Mutations in a nanobody designed against the toxin RelE

Target, the bacterial addiction module toxin RelE: MYSVLYTREAKESIGRLSLKKKRQIKAAVERIACNPAIGKYLTGDLKGLLSYRSGDYRIIYRIYHKEITVIIVTVAHRKDVYK

Starting nanobody (the binder), numbered sequentially along the chain: QVQLVESGGGLVQAGGSLRLSCAASGRTISGYDVGWFRQAPGKEREFVAVVEGGGGDTDYAHSVKGRFTISRDNAKNTVYLQMNSLKPEDTAVYYCAVIDLIGPIGNRKYWGQGTQVTVSS

Modelled complex:
């Protein structure tokens, strides 16, 4: 439902994934686009961003309600974030 | 810039408990994931626990599940690690880290200097 745009960082992170993982991330982004409120809001310095978990991945995004648009800011894997 | 100071480490007998604190200054950490990591002599640093900024969800390394509890107190800008049923294998330097998922690739964590935990038999 919402349009989806990607930052350069998000495109690079997704681009490094296998085809199977790209499909997984695409499905999660489609769920976010259909209902952007499914993520959890971040607070403090990151206020205005949302986090959605798909398996071992976290998708960080922002909602622009007036433009009916979601911007995917980054996609991170558990092992890469916790190393 | 954020500064992280770990405290609460020390020497404890096996089966004992310790509570580590990670006090942050310089910026508010409430929106960030905050993790505990540890490094034993001669080993690579390993993940221990994380508390997420959004919603407060937690995750743990398998080796500590059921024994360790991570928590955060955003009013005090502080994260805790309650360590129960300690084992000699838990001996390590424990580090907290603020995890900035939005930061530049390769510089996503801000580390404290660490606190030593030593568990004797």
């Amino acid at each position: 439902m919402y349009s989806v745009l990607y930052t350069r960082e998000a495109k690079e992170s997704i681009g490094r994934l296998s085809l199977k993982k790209k499909r997984q991330i695409k499905a999660a982004v489609e769920r976010i686009a259909c209902n952007p409120a499914i993520g959890k809001y971040l607070t403090g310095d990151l206020k205005g961003l949302l986090s959605y978990r798909s398996g071992d991945y976290r998708i960080i995004y922002r909602i622009y309600h007036k433009e009916i648009t979601v911007i995917i800011v980054t996609v991170a894997h558990r092992k890469d974030v916790y190393k | 810039q954020v500064q992280l100071v770990e405290s609460g480490g020390g020497l404890v007998q096996a089966g004992g408990s310790l509570r580590l604190s990670c006090a942050a200054s310089g910026r508010t950490i409430s929106g960030y994931d905050v993790g505990w990591f540890r490094q034993a002599p001669g080993k690579e640093r390993e993940f221990v626990a994380v508390v997420e900024g959004g919603g407060g969800d937690t995750d743990y390394a398998h080796s500590v599940k059921g024994r360790f509890t991570i928590s955060r107190d955003n009013a005090k800008n502080t994260v805790y690690l309650q360590m129960n049923s300690l084992k000699p294998e838990d001996t390590a330097v424990y580090y907290c880290a603020v995890i900035d998922l939005i930061g530049p690739i390769g510089n996503r964590k801000y580390w404290g200097q660490g606190t030593q935990v030593t568990v004797s038999s």

All structures and binding effects described here were predicted by computation, and none was measured.

1. Leucine in place of Tyr32 (CDR1) and aspartate in place of Gly54 (CDR2) gave predicted affinity about equal to that of the starting design, which remained the baseline. Leu32 kept the tyrosine's contact with target Leu46 but not with Asp45. Where glycine had only grazed the target, Asp54 hydrogen-bonded to Ser51 and formed salt bridges with Arg53 and Arg58. However, binder Glu52 lost target Arg58 and binder Asp57 lost target Lys40, so the new pairings may simply have replaced old ones.

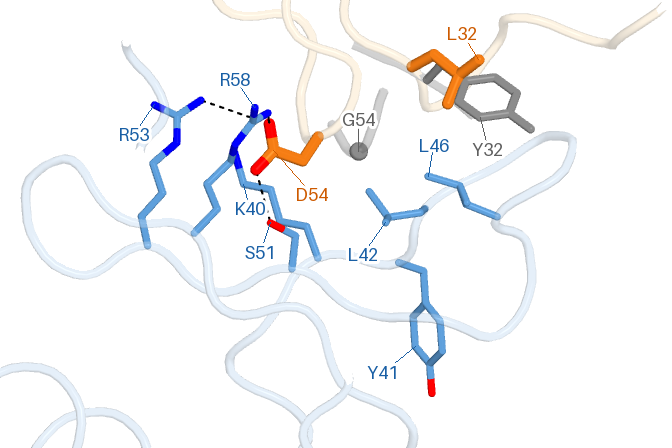
Leucine at 32 and aspartate at 54 with target Lys40, Leu46, Ser51, Arg53 and Arg58 (old side chains gray, new ones orange, target residues blue). Each close-up shows one of several predicted models, with close polar atoms joined by dashes; the text goes by what most predictions agree on, which may be fewer bonds.

2. With arginine in place of Ile105 and proline in place of Asn107, both in CDR3, predicted engagement of the target intensified greatly, and this design became the baseline. Neither original residue had made steady contact. Pro107 rested against target Asp80, while Arg105 only brushed Glu9. These modest contacts hardly explained so large a gain; proline, which restricts the backbone, may have helped shape the loop.

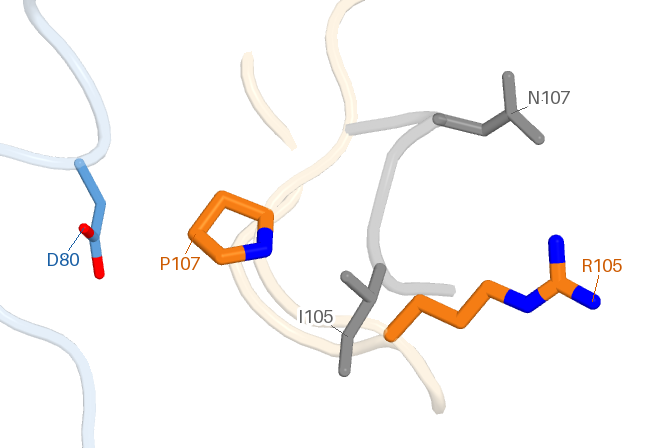
Arginine at 105 and proline at 107 with target Asp80, the old binder superposed on the new pose.

3. With tyrosine in place of Leu101 and leucine in place of Pro107, both in CDR3, the binder was predicted to rank far below the baseline. No reliable binding arrangement emerged. Leu101 had lain lightly against target Arg58, Thr74, Ala76 and Val81, and Pro107 against Asp80. Added bulk at 101 or loss of the proline's rigidity could have been responsible.

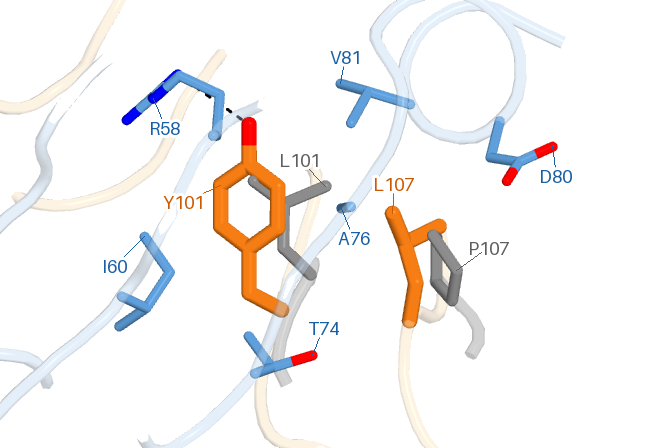
Tyrosine at 101 and leucine at 107 with target Arg58, Thr74, Ala76, Asp80 and Val81.

4. Glycine in place of Ser30 and alanine in place of Gly31, within CDR1, were predicted to disfavor binding strongly. The variant could not be placed on the target with confidence. Ser30 had hydrogen-bonded to target Thr43 and the backbone of Gly44, with Gly31 just touching Leu42, Thr43 and Leu46. The mutations removed a hydroxyl and added a methyl group where the two chains probably needed to approach closely.

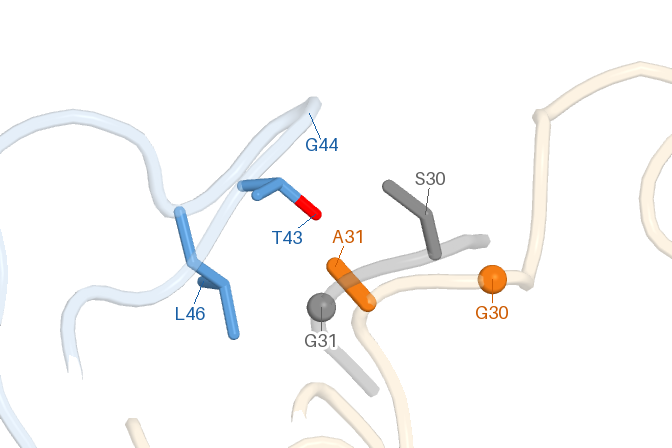
Glycine at 30 and alanine at 31 with target Thr43, Gly44 and Leu46.

5. With threonine in place of Ile102 and serine in place of Gly103, both in CDR3, the predicted grip on the target tightened, making this the new baseline. Ile102 had packed against target strand residues Ile60 and Val73, whereas Thr102 lay against loop residues Leu46 and Leu49. Ser103 made no steady contact, losing the glycine's slight touch on target Glu9. Binder Leu101 gained a backbone hydrogen bond to target Thr74, suggesting that the smaller residue at 102 let CDR3 settle against that strand.

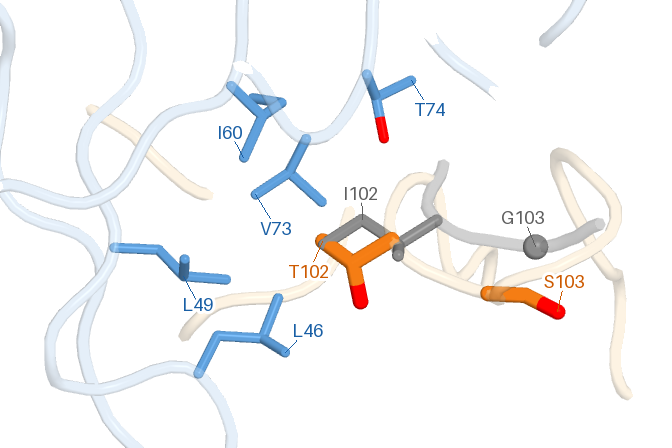
Threonine at 102 and serine at 103 with target Leu46, Leu49, Ile60, Val73 and Thr74.

6. Glutamate in place of Tyr32 and proline in place of Asp33, both in CDR1, were predicted to be highly detrimental to binding relative to the baseline. The complex had no dependable model. Tyr32 had covered target Asp45 and Leu46, and Asp33 had formed a salt bridge with Arg58. Glutamate may have been repelled by target Asp45, and proline could not supply the lost charge pair.

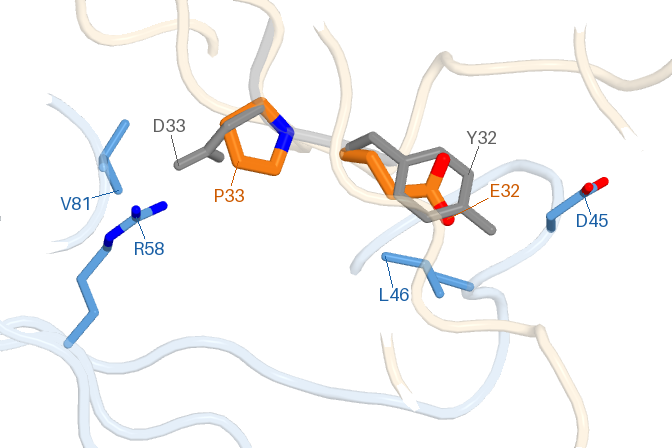
Glutamate at 32 and proline at 33, superposed on the baseline pose, with target Asp45, Leu46 and Arg58.

7. Arginine in place of Thr28 and tryptophan in place of Tyr32, both in CDR1, produced a large loss of predicted affinity. Thr28 had packed against target Gly44 and made a backbone hydrogen bond to Asp45; Arg28 only skimmed both. Trp32 retained the contacts with target Asp45 and Leu46. Binder Arg27 gained a salt bridge to target Asp45, but binder Asp59 lost its hydrogen bond to Tyr82 and binder Leu101 left Ala76. The larger side chains may have shifted the whole binder.

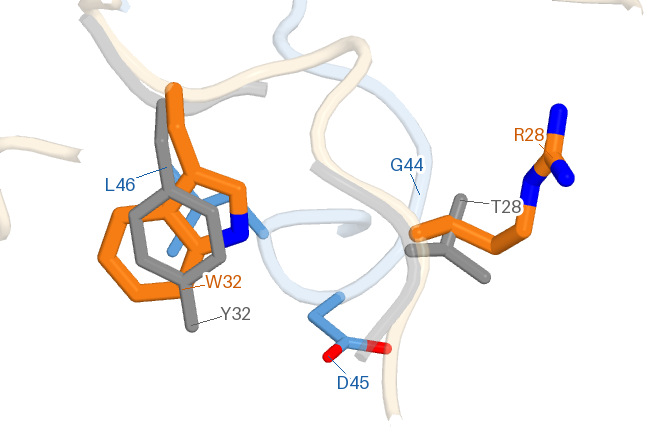
Arginine at 28 and tryptophan at 32 with target Gly44, Asp45 and Leu46.

8. With threonine in place of Leu101 and leucine in place of Lys109, both in CDR3, predicted engagement waned sharply. No convincing complex was obtained. Besides its backbone bond to target Thr74, Leu101 had packed against Ala76, which a shorter side chain might not reach. Lys109 had hydrogen-bonded to the backbone of target Lys83, a role that the nonpolar leucine side chain could not fill.

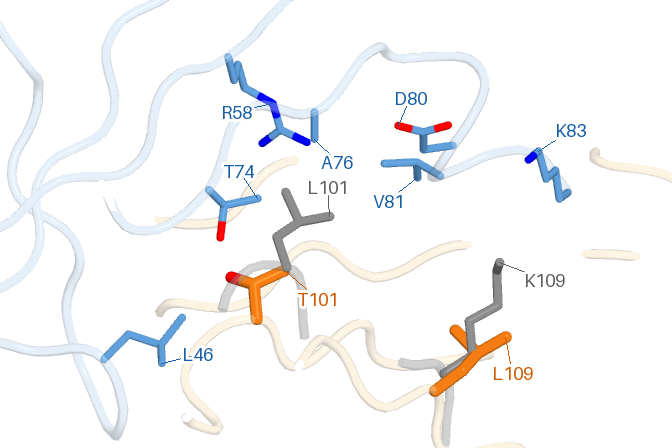
Threonine at 101 and leucine at 109, superposed on the baseline pose, with target Thr74, Ala76, Val81 and Lys83.

9. With threonine in place of Asp59 (CDR2) and asparagine in place of Ser103 (CDR3), the binder was predicted to rank far below the baseline. Asp59 had formed a salt bridge with target Arg78 and both packed against and hydrogen-bonded to Tyr82; uncharged Thr59 merely grazed Arg78. Asn103 added only a faint contact with target Thr74, and CDR1 lost contacts with Gly44 and Asp45. Removal of the carboxylate seemed the likelier cause, although it was not tested alone.

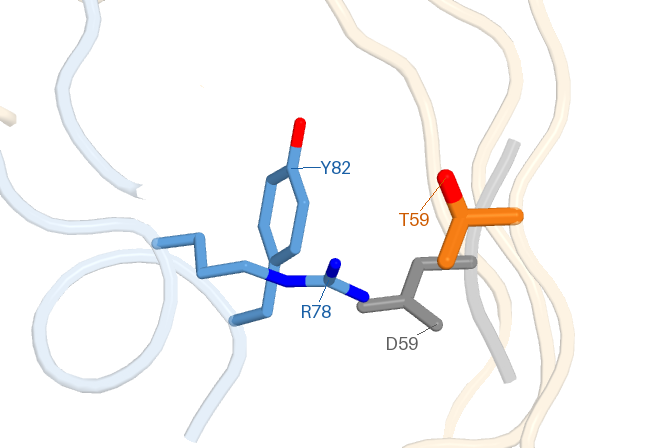
Threonine at 59 with target Arg78 and Tyr82.

10. Glutamine in place of Gly53 (CDR2) and asparagine in place of Leu101 (CDR3) were predicted to weigh heavily against binding. The variant's position on the target was uncertain. Gly53 had just touched target Leu42, perhaps leaving little room for a side chain. Asparagine, though close to leucine in size, put a polar amide where nonpolar packing against target Ala76 had been.

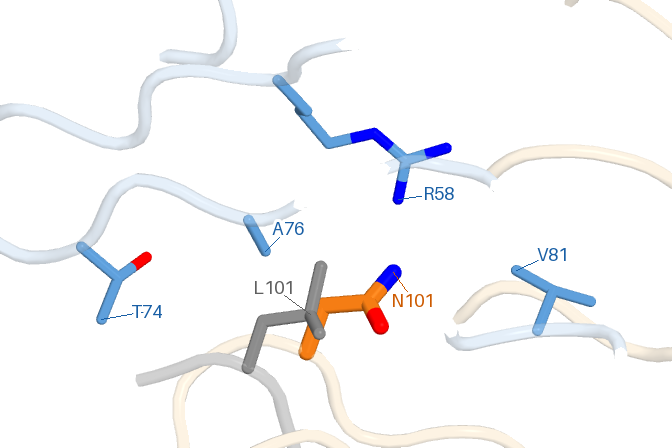
Asparagine at 101 with target Arg58, Thr74, Ala76 and Val81.

11. With proline in place of Thr102 and tyrosine in place of Arg105, both in CDR3, the predicted grip loosened. Pro102 still packed against target Leu46 and Leu49, and Tyr105, like the arginine, only brushed Glu9. Neighboring binder Leu101 moved from target Ala76 to Arg58 and Ile60, and binder Thr28 left target Gly44. The loss may therefore have reflected a reshaped loop, which a new salt bridge between binder Asp57 and target Lys40 did not offset.

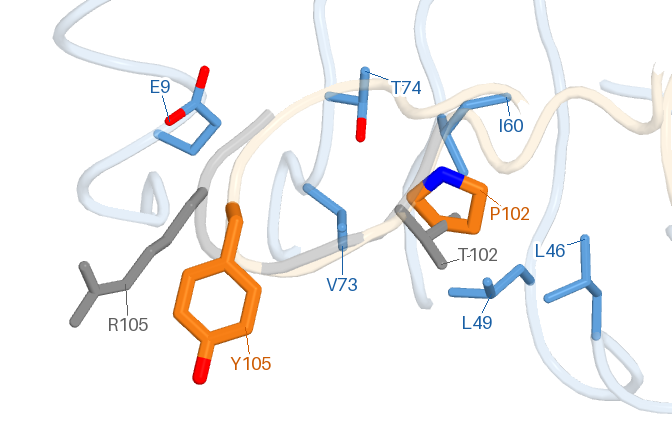
Proline at 102 and tyrosine at 105 with target Glu9, Leu46, Leu49 and Ile60.

12. Phenylalanine in place of Leu101 and serine in place of Pro107, both in CDR3, were predicted to be very detrimental to binding. Phe101 packed against target Leu42, Arg58 and Ile60, giving up the leucine's contacts with Thr74 and Ala76. Binder Glu52 lost its packing against target Arg58, and binder Thr102 lost target Leu49, so the ring may have displaced its neighbors. Ser107 grazed target Asp80, whereas the proline in this baseline had grazed Glu9; any role for the proline was probably conformational.

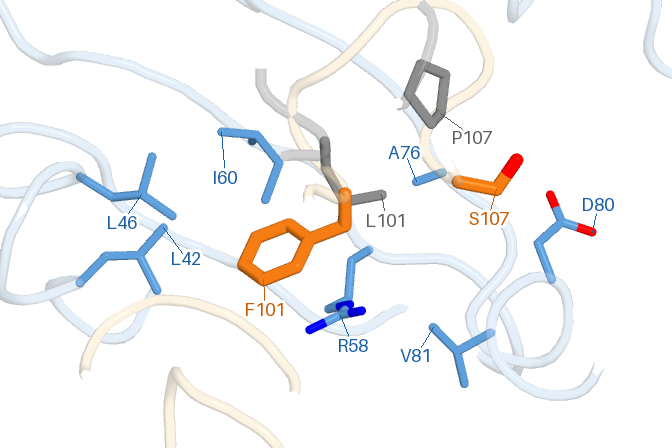
Phenylalanine at 101 and serine at 107 with target Leu42, Arg58, Ile60, Ala76 and Asp80.

13. Glycine in place of Ser103 and isoleucine in place of Arg105, two CDR3 reversions, left predicted affinity about level, and the baseline was retained. Both restored residues made only marginal contact with target Glu9, and binder Thr102 lost target Leu49. This variant differed from the start only by Thr102 and Pro107, suggesting that those two mutations carried most of the earlier gains.

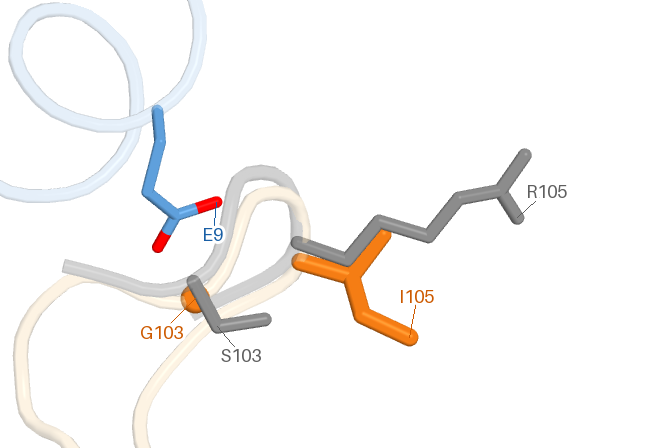
Glycine at 103 and isoleucine at 105 with target Glu9.

14. With glutamine in place of Gly31 (CDR1) and aspartate in place of Lys109 (CDR3), predicted engagement fell steeply. No trustworthy binding mode was found. Gly31 had shared a backbone-to-backbone hydrogen bond with target Thr43, an approach that a side chain could obstruct, as suspected for alanine in design 4. Asp109 reversed the charge and removed the amine that had bonded to the backbone of target Lys83.

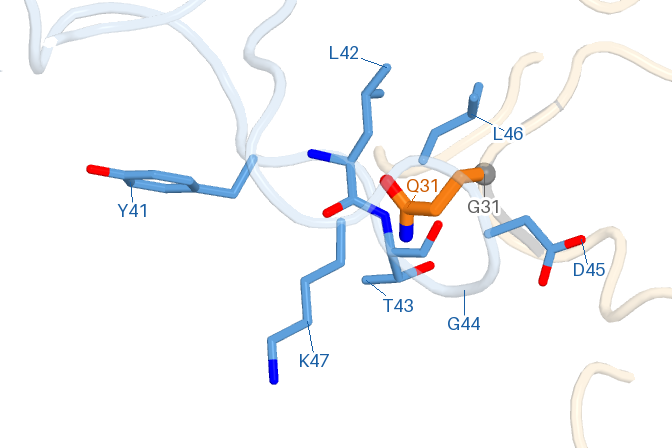
Glutamine at 31, superposed on the baseline pose, with target Leu42, Thr43, Gly44, Asp45 and Leu46.

15. With histidine in place of Asp33 (CDR1) and valine in place of Ile99 (CDR3), the binder was expected to rank far below the baseline. Its placement could not be resolved. As in design 6, the acidic partner that position 33 offered target Arg58 was gone. Valine, one carbon smaller than isoleucine, may also have weakened the packing against target Val81.

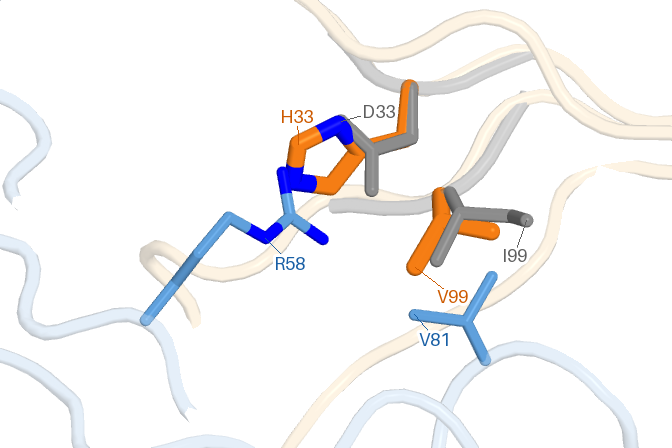
Histidine at 33 and valine at 99, superposed on the baseline pose, with target Arg58 and Val81.

16. Isoleucine in place of Thr102 and glutamate in place of Gly106, within CDR3, were predicted to disfavor binding markedly. Ile102 kept target Leu46 and Leu49 and added Ile60, but the backbone bond from binder Leu101 to target Thr74, acquired in design 5, disappeared. Glu106 made no steady contact, whereas the glycine had brushed target Glu9. Repulsion from that glutamate, or loss of glycine's flexibility, may have added to the cost.

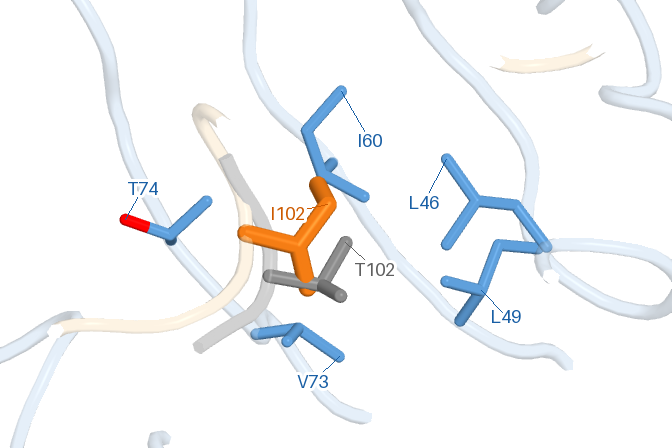
Isoleucine at 102 with target Leu46, Leu49, Ile60, Val73 and Thr74.

17. With tryptophan in place of Glu52 (CDR2) and serine in place of Thr102 (CDR3), the predicted grip loosened greatly. The model gave no credible docking arrangement. Glu52 had formed salt bridges with target Arg53 and Arg58, which a bulky neutral ring could not replace. Serine lacked the threonine methyl group that probably aided packing against target Leu46 and Leu49.

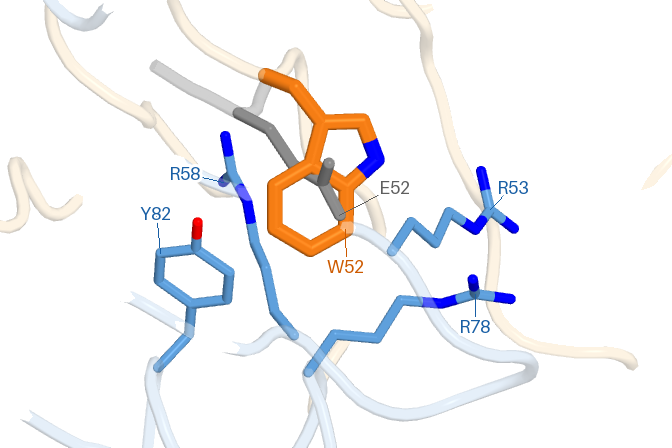
Tryptophan at 52 with target Arg53, Arg58, Arg78 and Tyr82.

Design 5 was the best overall, carrying Thr102, Ser103, Arg105 and Pro107. It was predicted to bind far better than the starting nanobody, with moderate confidence in its modelled interface.

Final sequence: QVQLVESGGGLVQAGGSLRLSCAASGRTISGYDVGWFRQAPGKEREFVAVVEGGGGDTDYAHSVKGRFTISRDNAKNTVYLQMNSLKPEDTAVYYCAVIDLTSPRGPRKYWGQGTQVTVSS

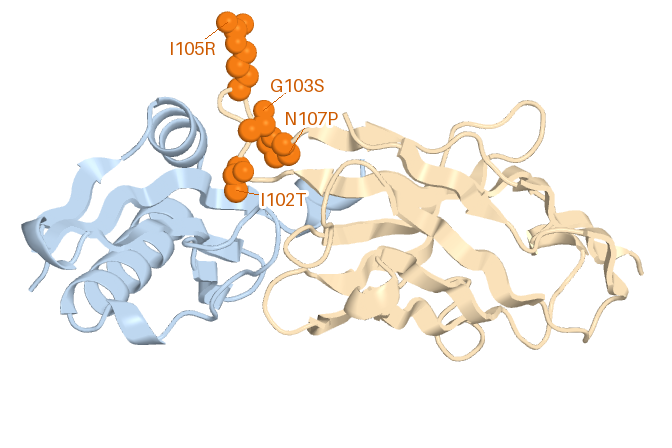
The final complex, with the target pale blue, the binder pale orange and side chains differing from the start shown as orange spheres.

Because mutations were made in pairs, preferences at single positions remained inferences. The predictions favored acidic binder residues facing the target's arginines: Asp33 and Glu52 at Arg58, Glu52 and Asp57 at Arg53, and Asp59 at Arg78. Along the target loop from Thr43 to Leu46, they favored small residues able to hydrogen-bond at close range (binder Thr28, Ser30 and Gly31), followed by Tyr32, where leucine also appeared tolerable. At the target's C-terminus, binder Phe37 and Phe47 supplied aromatic packing for Tyr82, binder Val50 and Ile99 aliphatic packing for Val81, and binder Lys109 a hydrogen-bond donor for the Lys83 backbone.

In CDR3, the predictions favored leucine at 101 against target Thr74 and Ala76, compact threonine at 102 against target Leu46 and Leu49, and proline at 107, while positions 103 and 105 seemed more permissive. They argued against removing the carboxylates at 33, 52 or 59, adding a side chain at 31, placing aromatic or polar residues at 101, and replacing Pro107 or Lys109.